Scientist: The target is a DUF3828 domain-containing protein from Chitinophagaceae.

Target sequence: MSKLTPLLLALLLSLNAGAQGVFSNNTNAALKMVIEDYPNHFNNIKGDRIAAYEPAVDYKSKVIIPGSVNCVLTQYKTNEAFSWKCDLFSSADFQKAKARFSDLFNEIHNTIIKMEGQKPAILNGQYQAPEKEKKQTTITFHFLPGTGIIQKLHVEMLLRSEGGLWKIVLQVYEEPAGEASMQAMAKY

Starting minibinder: SAAEARRRALAEIERVYAEQLANPGEFKGTNSPEEILDFLLETDSPEGKRVLEEPYGAEYVEIAERA

Backbone model:
């Protein structure tokens, strides 16, 4: 395959993005939209209800990570916590999944988050290359600075072997106040 | 003027970004030059500033400080 084919395709996508403004439909922008909706209880990204069961309600996400299979927002009724989960990729080919994991990390790494009325923060991670011998590789991202309303949010991306497939999942989830209290109690 | 300083800062960030794309072994992120500049001007986080600058080199620090 010629190197010119990928370059020409990228150029064409850039031209289309220009017609719609400065934002393209990419992982960085999509993740930013999800996280920045946290102060609004994710109501702007909440789509159609998918399921309701005793502890929770699942909704489709209006925000989609490019190339993803499924993005779902879950609201837990008992503690009012939210969890956003997106199945980003699935392949029986480890090398394809590893390459995709690296690309996704680059798209997420250092994403700039700005909550209304607050100074911006960076979503920062440490890349760990997946190994075929490991069932799971997890990247945990941290906010810098990790102060203000976003302190309750956790962002993780993982690559996991499951049923003969290598799956990549991105999660944005709220840590319940009880979990923070449990961590403080454990120190004593 | 403030507008001229901003245009120069953005042009320099774009230049550094283009140079860093030729170095595939590092994770550069996908923030726009405008997002980078606005963060560097607005943040009060030394660690946030440092980790954003490291993939792009020290020139971002100097560019942002001049703007």
């Amino acid at each position: 395959m010629s190197k010119l084919t990928p370059l020409l395709l990228a150029l064409l996508l850039s031209l289309n993005a220009g017609a719609q403004g400065v934002f393209s439909n990419n992982t960085n922008a999509a993740l930013k939209m999800v996280i920045e909706d946290y102060p609004n209880h994710f109501n702007n990204i909440k789509g159609d209800r998918i399921a309701a069961y005793e502890p929770a309600v699942d909704y489709k996400s209006k925000v989609i990570i490019p190339g993803s299979v499924n993005c779902v927002l879950t609201q837990y009724k008992t503690n009012e916590a939210f969890s956003w989960k997106c199945d980003l990729f699935s392949s029986a080919d480890f090398q394809k999944a590893k390459a995709r994991f690296s690309d996704l990390f680059n798209e997420i790494h250092n994403t700039i988050i700005k909550m209304e009325g607050q100074k911006p923060a960076i979503l920062n991670g440490q890349y760990q290359a997946p190994e075929k011998e490991k069932k799971q590789t997890t990247i945990t991202f941290h906010f810098l600075p990790g102060t203000g309303i976003i302190q309750k949010l956790h962002v993780e991306m993982l690559l996991r072997s499951e049923g003969g497939l290598w799956k990549i999942v991105l999660q944005v989830y709220e840590e319940p106040a009880g979990e923070a209290s449990m961590q403080a109690m454990a120190k004593y | 003027s403030a507008a001229e300083a901003r245009r120069r800062a953005l042009a320099e960030i774009e230049r550094v970004y283009a140079e860093q794309l030729a170095n595939p072994g590092e994770f550069k992120g996908t923030n726009s030059p405008e997002e980078i500049l606005d963060f560097l001007l607005e943040t009060d986080s030394p660690e946030g500033k440092r980790v954003l600058e490291e993939p792009y080199g020290a020139e971002y620090v100097e560019i942002a400080e001049r703007a």

Colleague: All structures and binding changes here come from a model's predictions, not from measurements.

Scientist: Describe the predicted binding consequence of p.Glu42Gln. Binder Glu42, in helix 2, makes a salt bridge to target Lys114, a backbone hydrogen bond to Lys119 and contact with Pro120.

Colleague: None. Gln42 keeps only the contact with target Pro120, so those polar links seem dispensable here. The starting design remains the template, the best design so far, on which the next candidate is built.

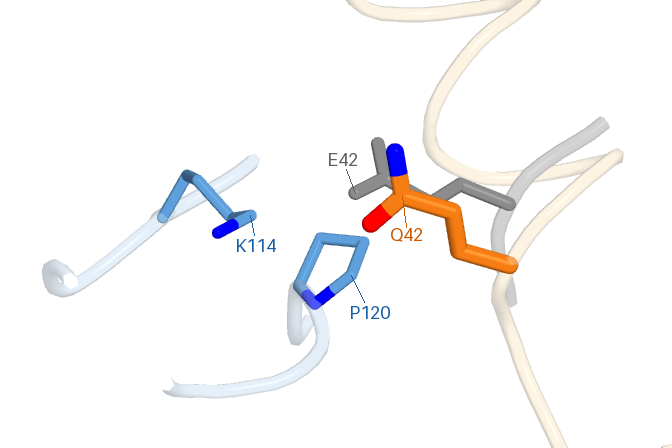
The p.Glu42Gln site beside target Lys114 and Pro120, with the old side chain gray, the new one orange and target residues blue. Dashes in these pictures mark polar contacts in a single prediction; only those that persist from model to model count as bonds in the text.

Scientist: Consider p.Thr30Glu. This binder loop threonine rests against target Glu107 and hydrogen-bonds to its backbone. Does the mutation raise, lower or preserve predicted binding?

Colleague: Lowers it sharply, and the binder can no longer be placed reliably. A longer, negative side chain probably fits poorly beside the target's own glutamate.

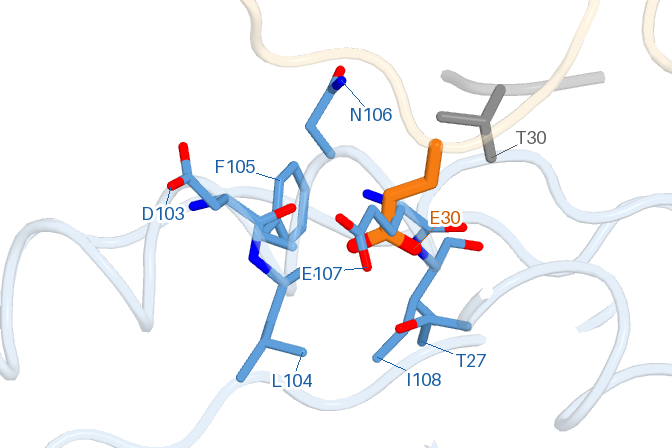
The p.Thr30Glu candidate overlaid on the template's pose, near target Asn106, Glu107 and Ile108.

Scientist: Binder Phe39, in helix 2, lies against target Ile112, Pro120, Ala121 and Ile122. Is p.Phe39Leu predicted to be the better binder?

Colleague: No, predicted worse. Leu39 loses target Ala121 while keeping the others, and the binder shifts. Leucine is still hydrophobic, but likely covers this patch less fully than the flat ring.

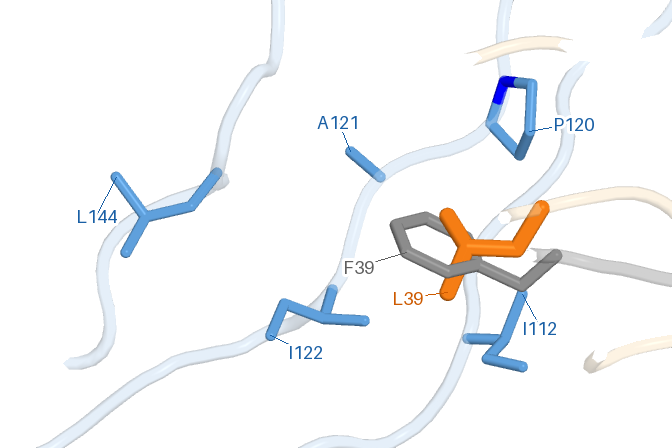
The p.Phe39Leu site with target Ile112, Pro120, Ala121 and Ile122.

Scientist: Binder Asp44, in a loop, only grazes target Lys119. What change is expected from p.Asp44Glu?

Colleague: None. The longer Glu44 settles against target Lys119, and binder Glu35 gains a salt bridge to target Lys32, but these additions apparently count for little here. The template stays.

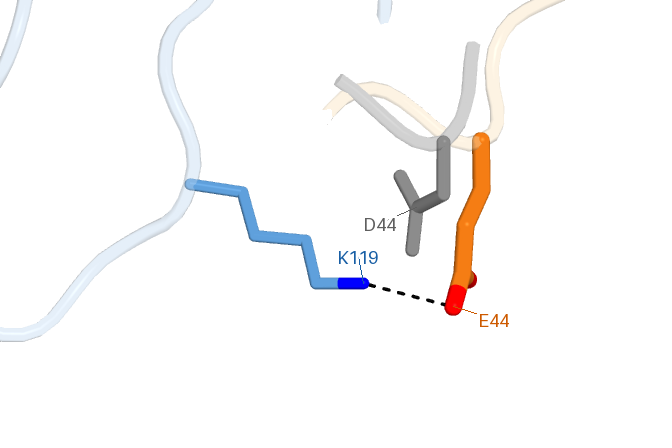
The p.Asp44Glu site with target Lys119.

Scientist: Take p.Gly29Pro. The binder's loop glycine makes a backbone hydrogen bond to target Asn106. Does modelled binding rise, fall or hold?

Colleague: It rises, and this becomes the template. Pro29 gives up that bond and just brushes target Phe23 and Asn25, while binder Thr30 gains hydrogen bonds to target Asn28 and Asn110. Proline restricts the backbone, which may hold the loop in a shape that suits its neighbour.

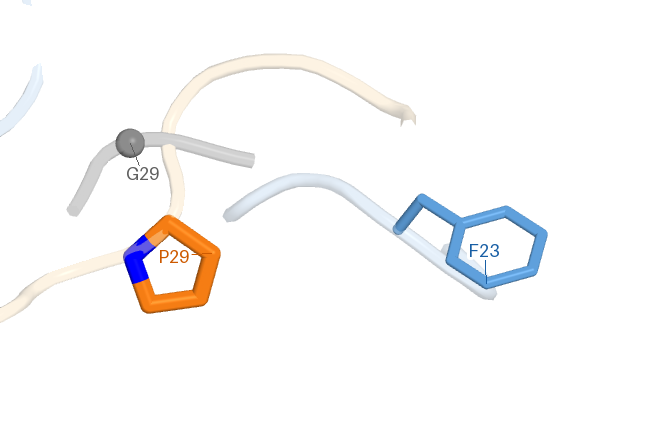
The p.Gly29Pro site near target Phe23, with the old binder overlaid on the new pose.

Scientist: Is p.Phe39Gly predicted to bind better? It removes the binder ring that covers target Ile112 and Pro120 through Ile122.

Colleague: No, far worse, with no dependable binding arrangement. Glycine presumably leaves the hydrophobic patch uncovered and may also loosen helix 2.

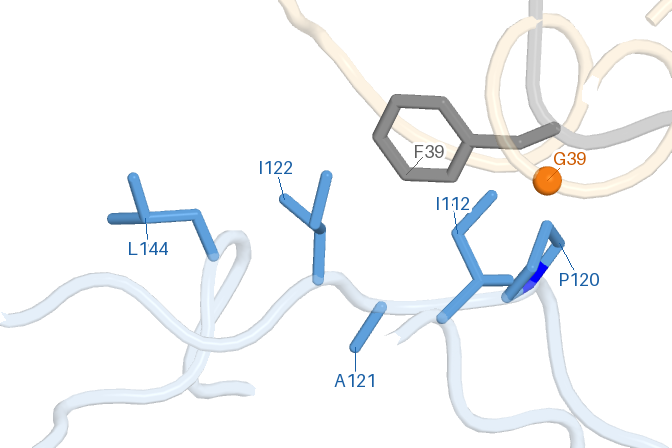
The p.Phe39Gly candidate overlaid on the template's pose, with target Ile112, Pro120, Ala121 and Ile122.

Scientist: In the template's helix 2, Glu35 pairs with target Lys32, Ile36 skims target Ile112, and Phe39 covers the hydrophobic patch. What is the prediction for p.Glu35Trp/p.Ile36Leu/p.Phe39Tyr?

Colleague: A steep decline, and no convincing complex forms. The lost charge pair, tryptophan's bulk or a buried tyrosine hydroxyl could each be responsible, but this candidate cannot separate them.

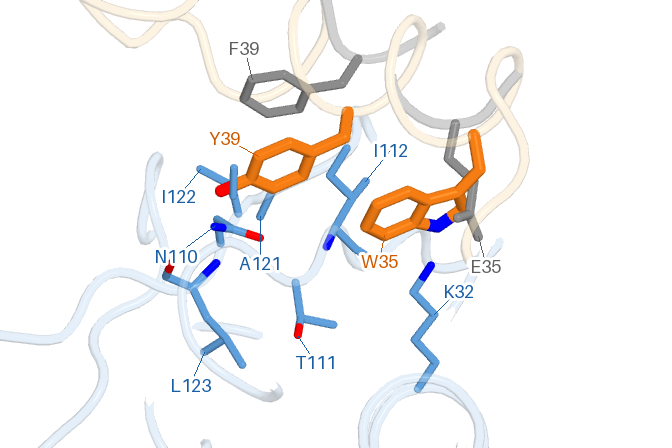
The p.Glu35Trp and p.Phe39Tyr mutations overlaid on the template's pose, near target Lys32, Ile112 and Ile122.

Scientist: Binder Ser32, in a loop, sits against target Phe23. Does p.Ser32Ile raise, lower or preserve predicted binding?

Colleague: Lowers it greatly, leaving the binder's position uncertain. Isoleucine might seem a good partner for an aromatic ring, but its branched bulk may not fit. Serine may also help cap the start of helix 2, which isoleucine's side chain cannot do.

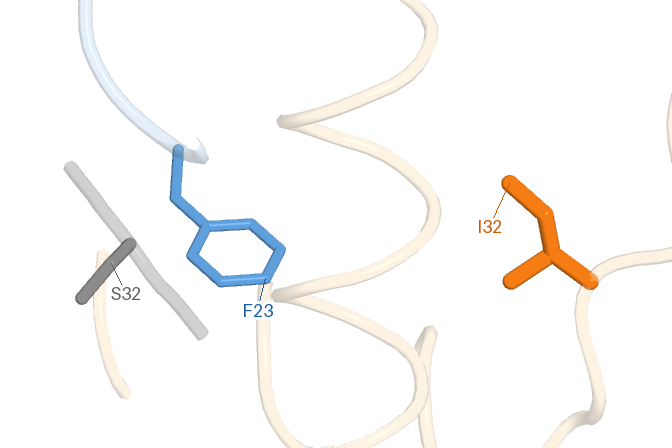
The p.Ser32Ile candidate overlaid on the template's pose, beside target Phe23.

Scientist: Back to binder Phe39 and its patch around target Ile112 and Ile122. Is p.Phe39Val expected to be the better binder?

Colleague: No, predicted far worse. Val39 touches target Ile112, Pro120 and Ile122 but misses Ala121, and the binder loop loses hydrogen bonds to target Asn110 and Lys32. Leucine reaches the same residues, so how fully the side chain fills the space probably matters too.

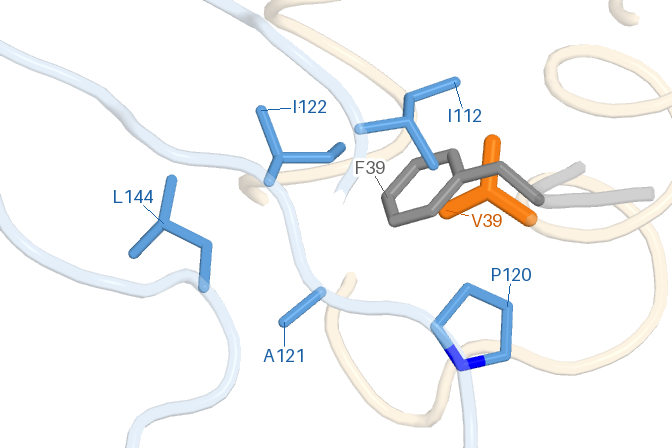
The p.Phe39Val site with target Ile112, Pro120, Ala121 and Ile122.

Scientist: Give me a verdict on the computed effect of p.Glu35Ala/p.Ile36Leu/p.Gly48Ala. Binder Glu35 bridges to target Lys32, binder Ile36 grazes target Ile112, and binder Gly48, in helix 3, hardly reaches target Ile122 and Leu144.

Colleague: Decline. Ala48 now rests on target Leu144, but Ala35 and Leu36 only skim target Ile112. Losing the salt bridge to Lys32 is a plausible cause, though the mutations are not separated here.

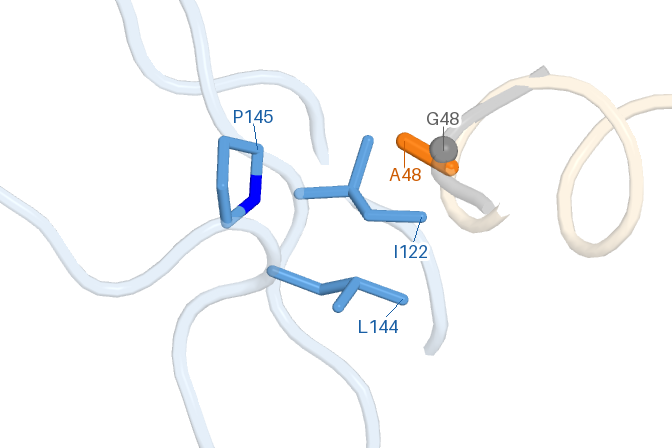
The p.Gly48Ala site near target Ile122, Leu144 and Pro145, with the old binder overlaid on the new pose.

Scientist: Consider p.Glu35Met alone, again replacing the partner of target Lys32. Does predicted binding go up, go down or stay level?

Colleague: It goes down. Met35 lies against target Lys32 and Ile112, but the salt bridge is gone, as are loop hydrogen bonds to target Asn110 and Lys32. Nonpolar contact seems a poor substitute for the charge.

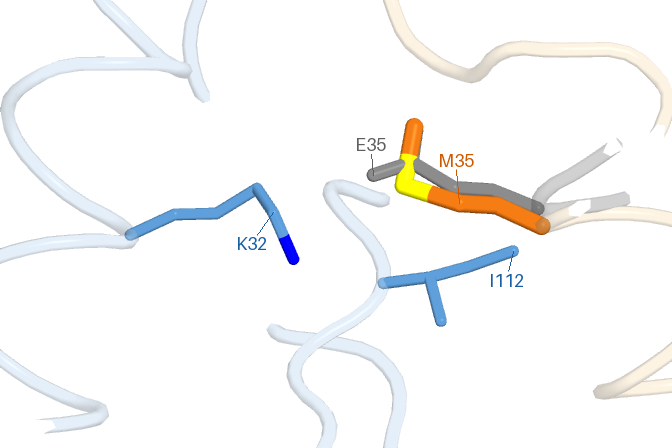
The p.Glu35Met site near target Lys32 and Ile112, with the old binder overlaid on the new pose.

Scientist: Binder Thr30 now touches target Asn28 and Glu107, and hydrogen-bonds to Asn28 and Asn110. Is p.Thr30Ser predicted to bind better?

Colleague: No, predicted comparable, so the template keeps threonine. Ser30 loses target Glu107 but retains both hydrogen bonds. Together with the glutamate result, this suggests that a small hydroxyl side chain matters more than the methyl group.

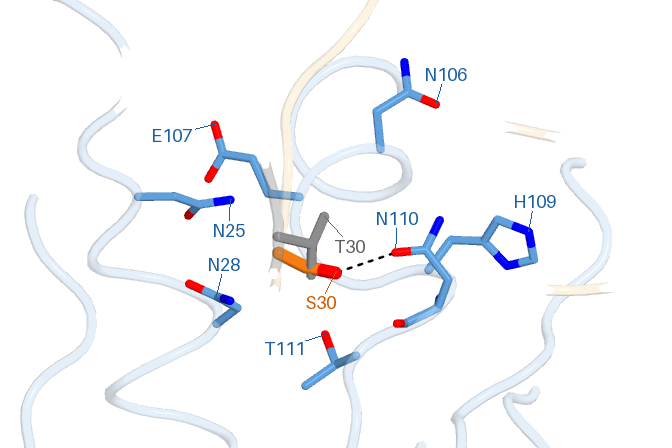
The p.Thr30Ser site with target Asn28, Glu107 and Asn110.

Scientist: Binder Pro55, in helix 3, makes only glancing contact with target Asn110. How would you sum up the prediction for p.Pro55Gln?

Colleague: Improvement, and it becomes the template. Gln55 hydrogen-bonds to target Asn110, while binder Thr30 trades that partner for the backbone of target His109. The amide's reach probably helps, and removing a proline may also favor the helix.

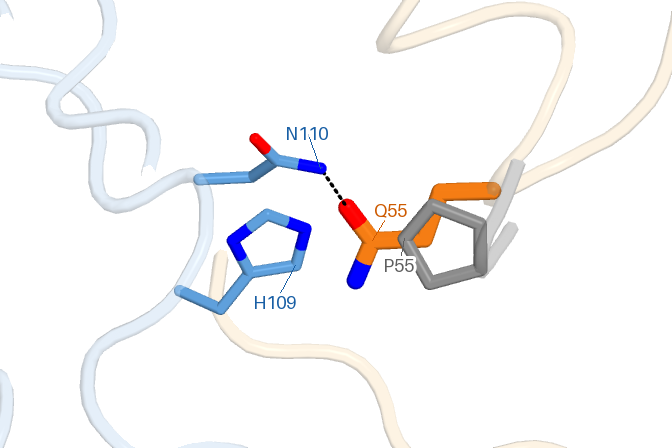
The p.Pro55Gln site with target His109 and Asn110.

Scientist: In this template, Ser32 has no stable target contact, Phe39 covers its usual patch, and Glu42 pairs with target Lys114 and touches Pro120. Does p.Ser32Ile/p.Phe39Val/p.Glu42Arg raise, lower or preserve modelled binding?

Colleague: Lowers it severely, with no trustworthy placement. The first two mutations are each very damaging alone in the predictions, which may be explanation enough. Arginine could be repelled by the target's nearby lysines, but its share is unknown.

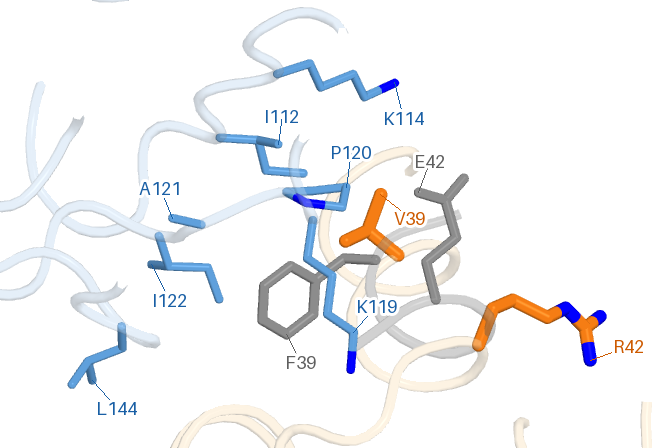
The p.Phe39Val and p.Glu42Arg sites with target Ile112, Lys114, Lys119 and Pro120.

Scientist: Binder Val16 and Tyr17, in helix 1, have no lasting contact with the target, and binder Gly48 just brushes target Ile122 and Leu144. Is p.Val16Leu/p.Tyr17Phe/p.Gly48Ala predicted to be the better binder?

Colleague: Yes, predicted better, and all three carry forward. Phe17 meets target Phe23, Ala48 fits against target Ile122 and Leu144, and Leu16 still has no steady target partner. Binder Thr30 also gains a backbone hydrogen bond to target Asn25. Added hydrophobic contact is a likely reason, but no single mutation can take the credit, and Ala48 also appears in a candidate that fares worse.

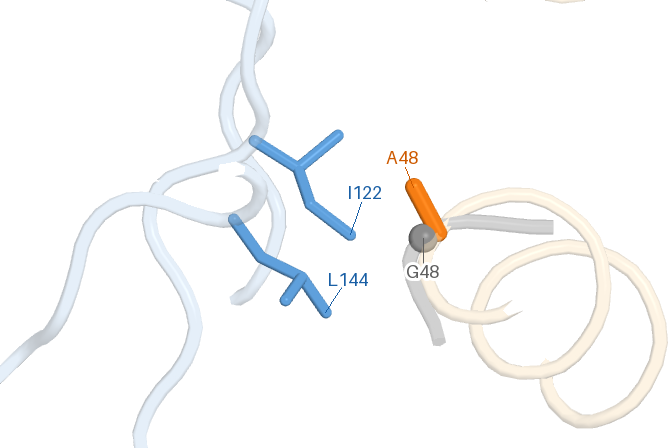
The p.Gly48Ala site with target Ile122 and Leu144.

Scientist: Which design is best overall?

Colleague: That one, carrying p.Val16Leu/p.Tyr17Phe/p.Gly29Pro/p.Gly48Ala/p.Pro55Gln. It is predicted to bind far better than the starting design, and its interface is modelled with confidence.

Final sequence: SAAEARRRALAEIERLFAEQLANPGEFKPTNSPEEILDFLLETDSPEAKRVLEEQYGAEYVEIAERA

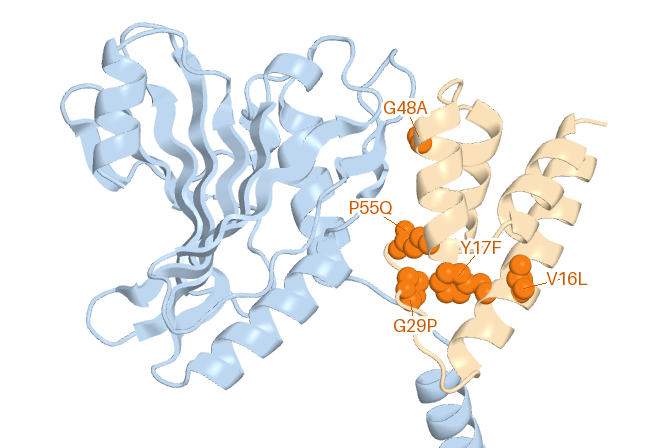
The whole final complex, with the target pale blue, the binder pale orange and side chains that differ from the start as orange spheres.

Scientist: So what does this target want from a binder?

Colleague: The predictions favor a hydrophobic centre: binder Phe39 on target Ile112, Pro120, Ala121 and Ile122, with binder Ala48, Val51 and Leu52 also meeting Ile122. Binder Phe17 and Pro29 add contact with target Phe23.

Around that, they favor well-placed polar groups on the binder. These are a small hydroxyl side chain at position 30, Asn31 bonding to the backbone of target Asn110 and Ile112, Glu35 opposite target Lys32, and Gln55 reaching target Asn110. Binder positions 42 and 44 tolerate the conservative changes tried.

They argue against shrinking binder Phe39, putting glutamate at position 30 or isoleucine at position 32, and trading the charge at position 35 for a nonpolar side chain.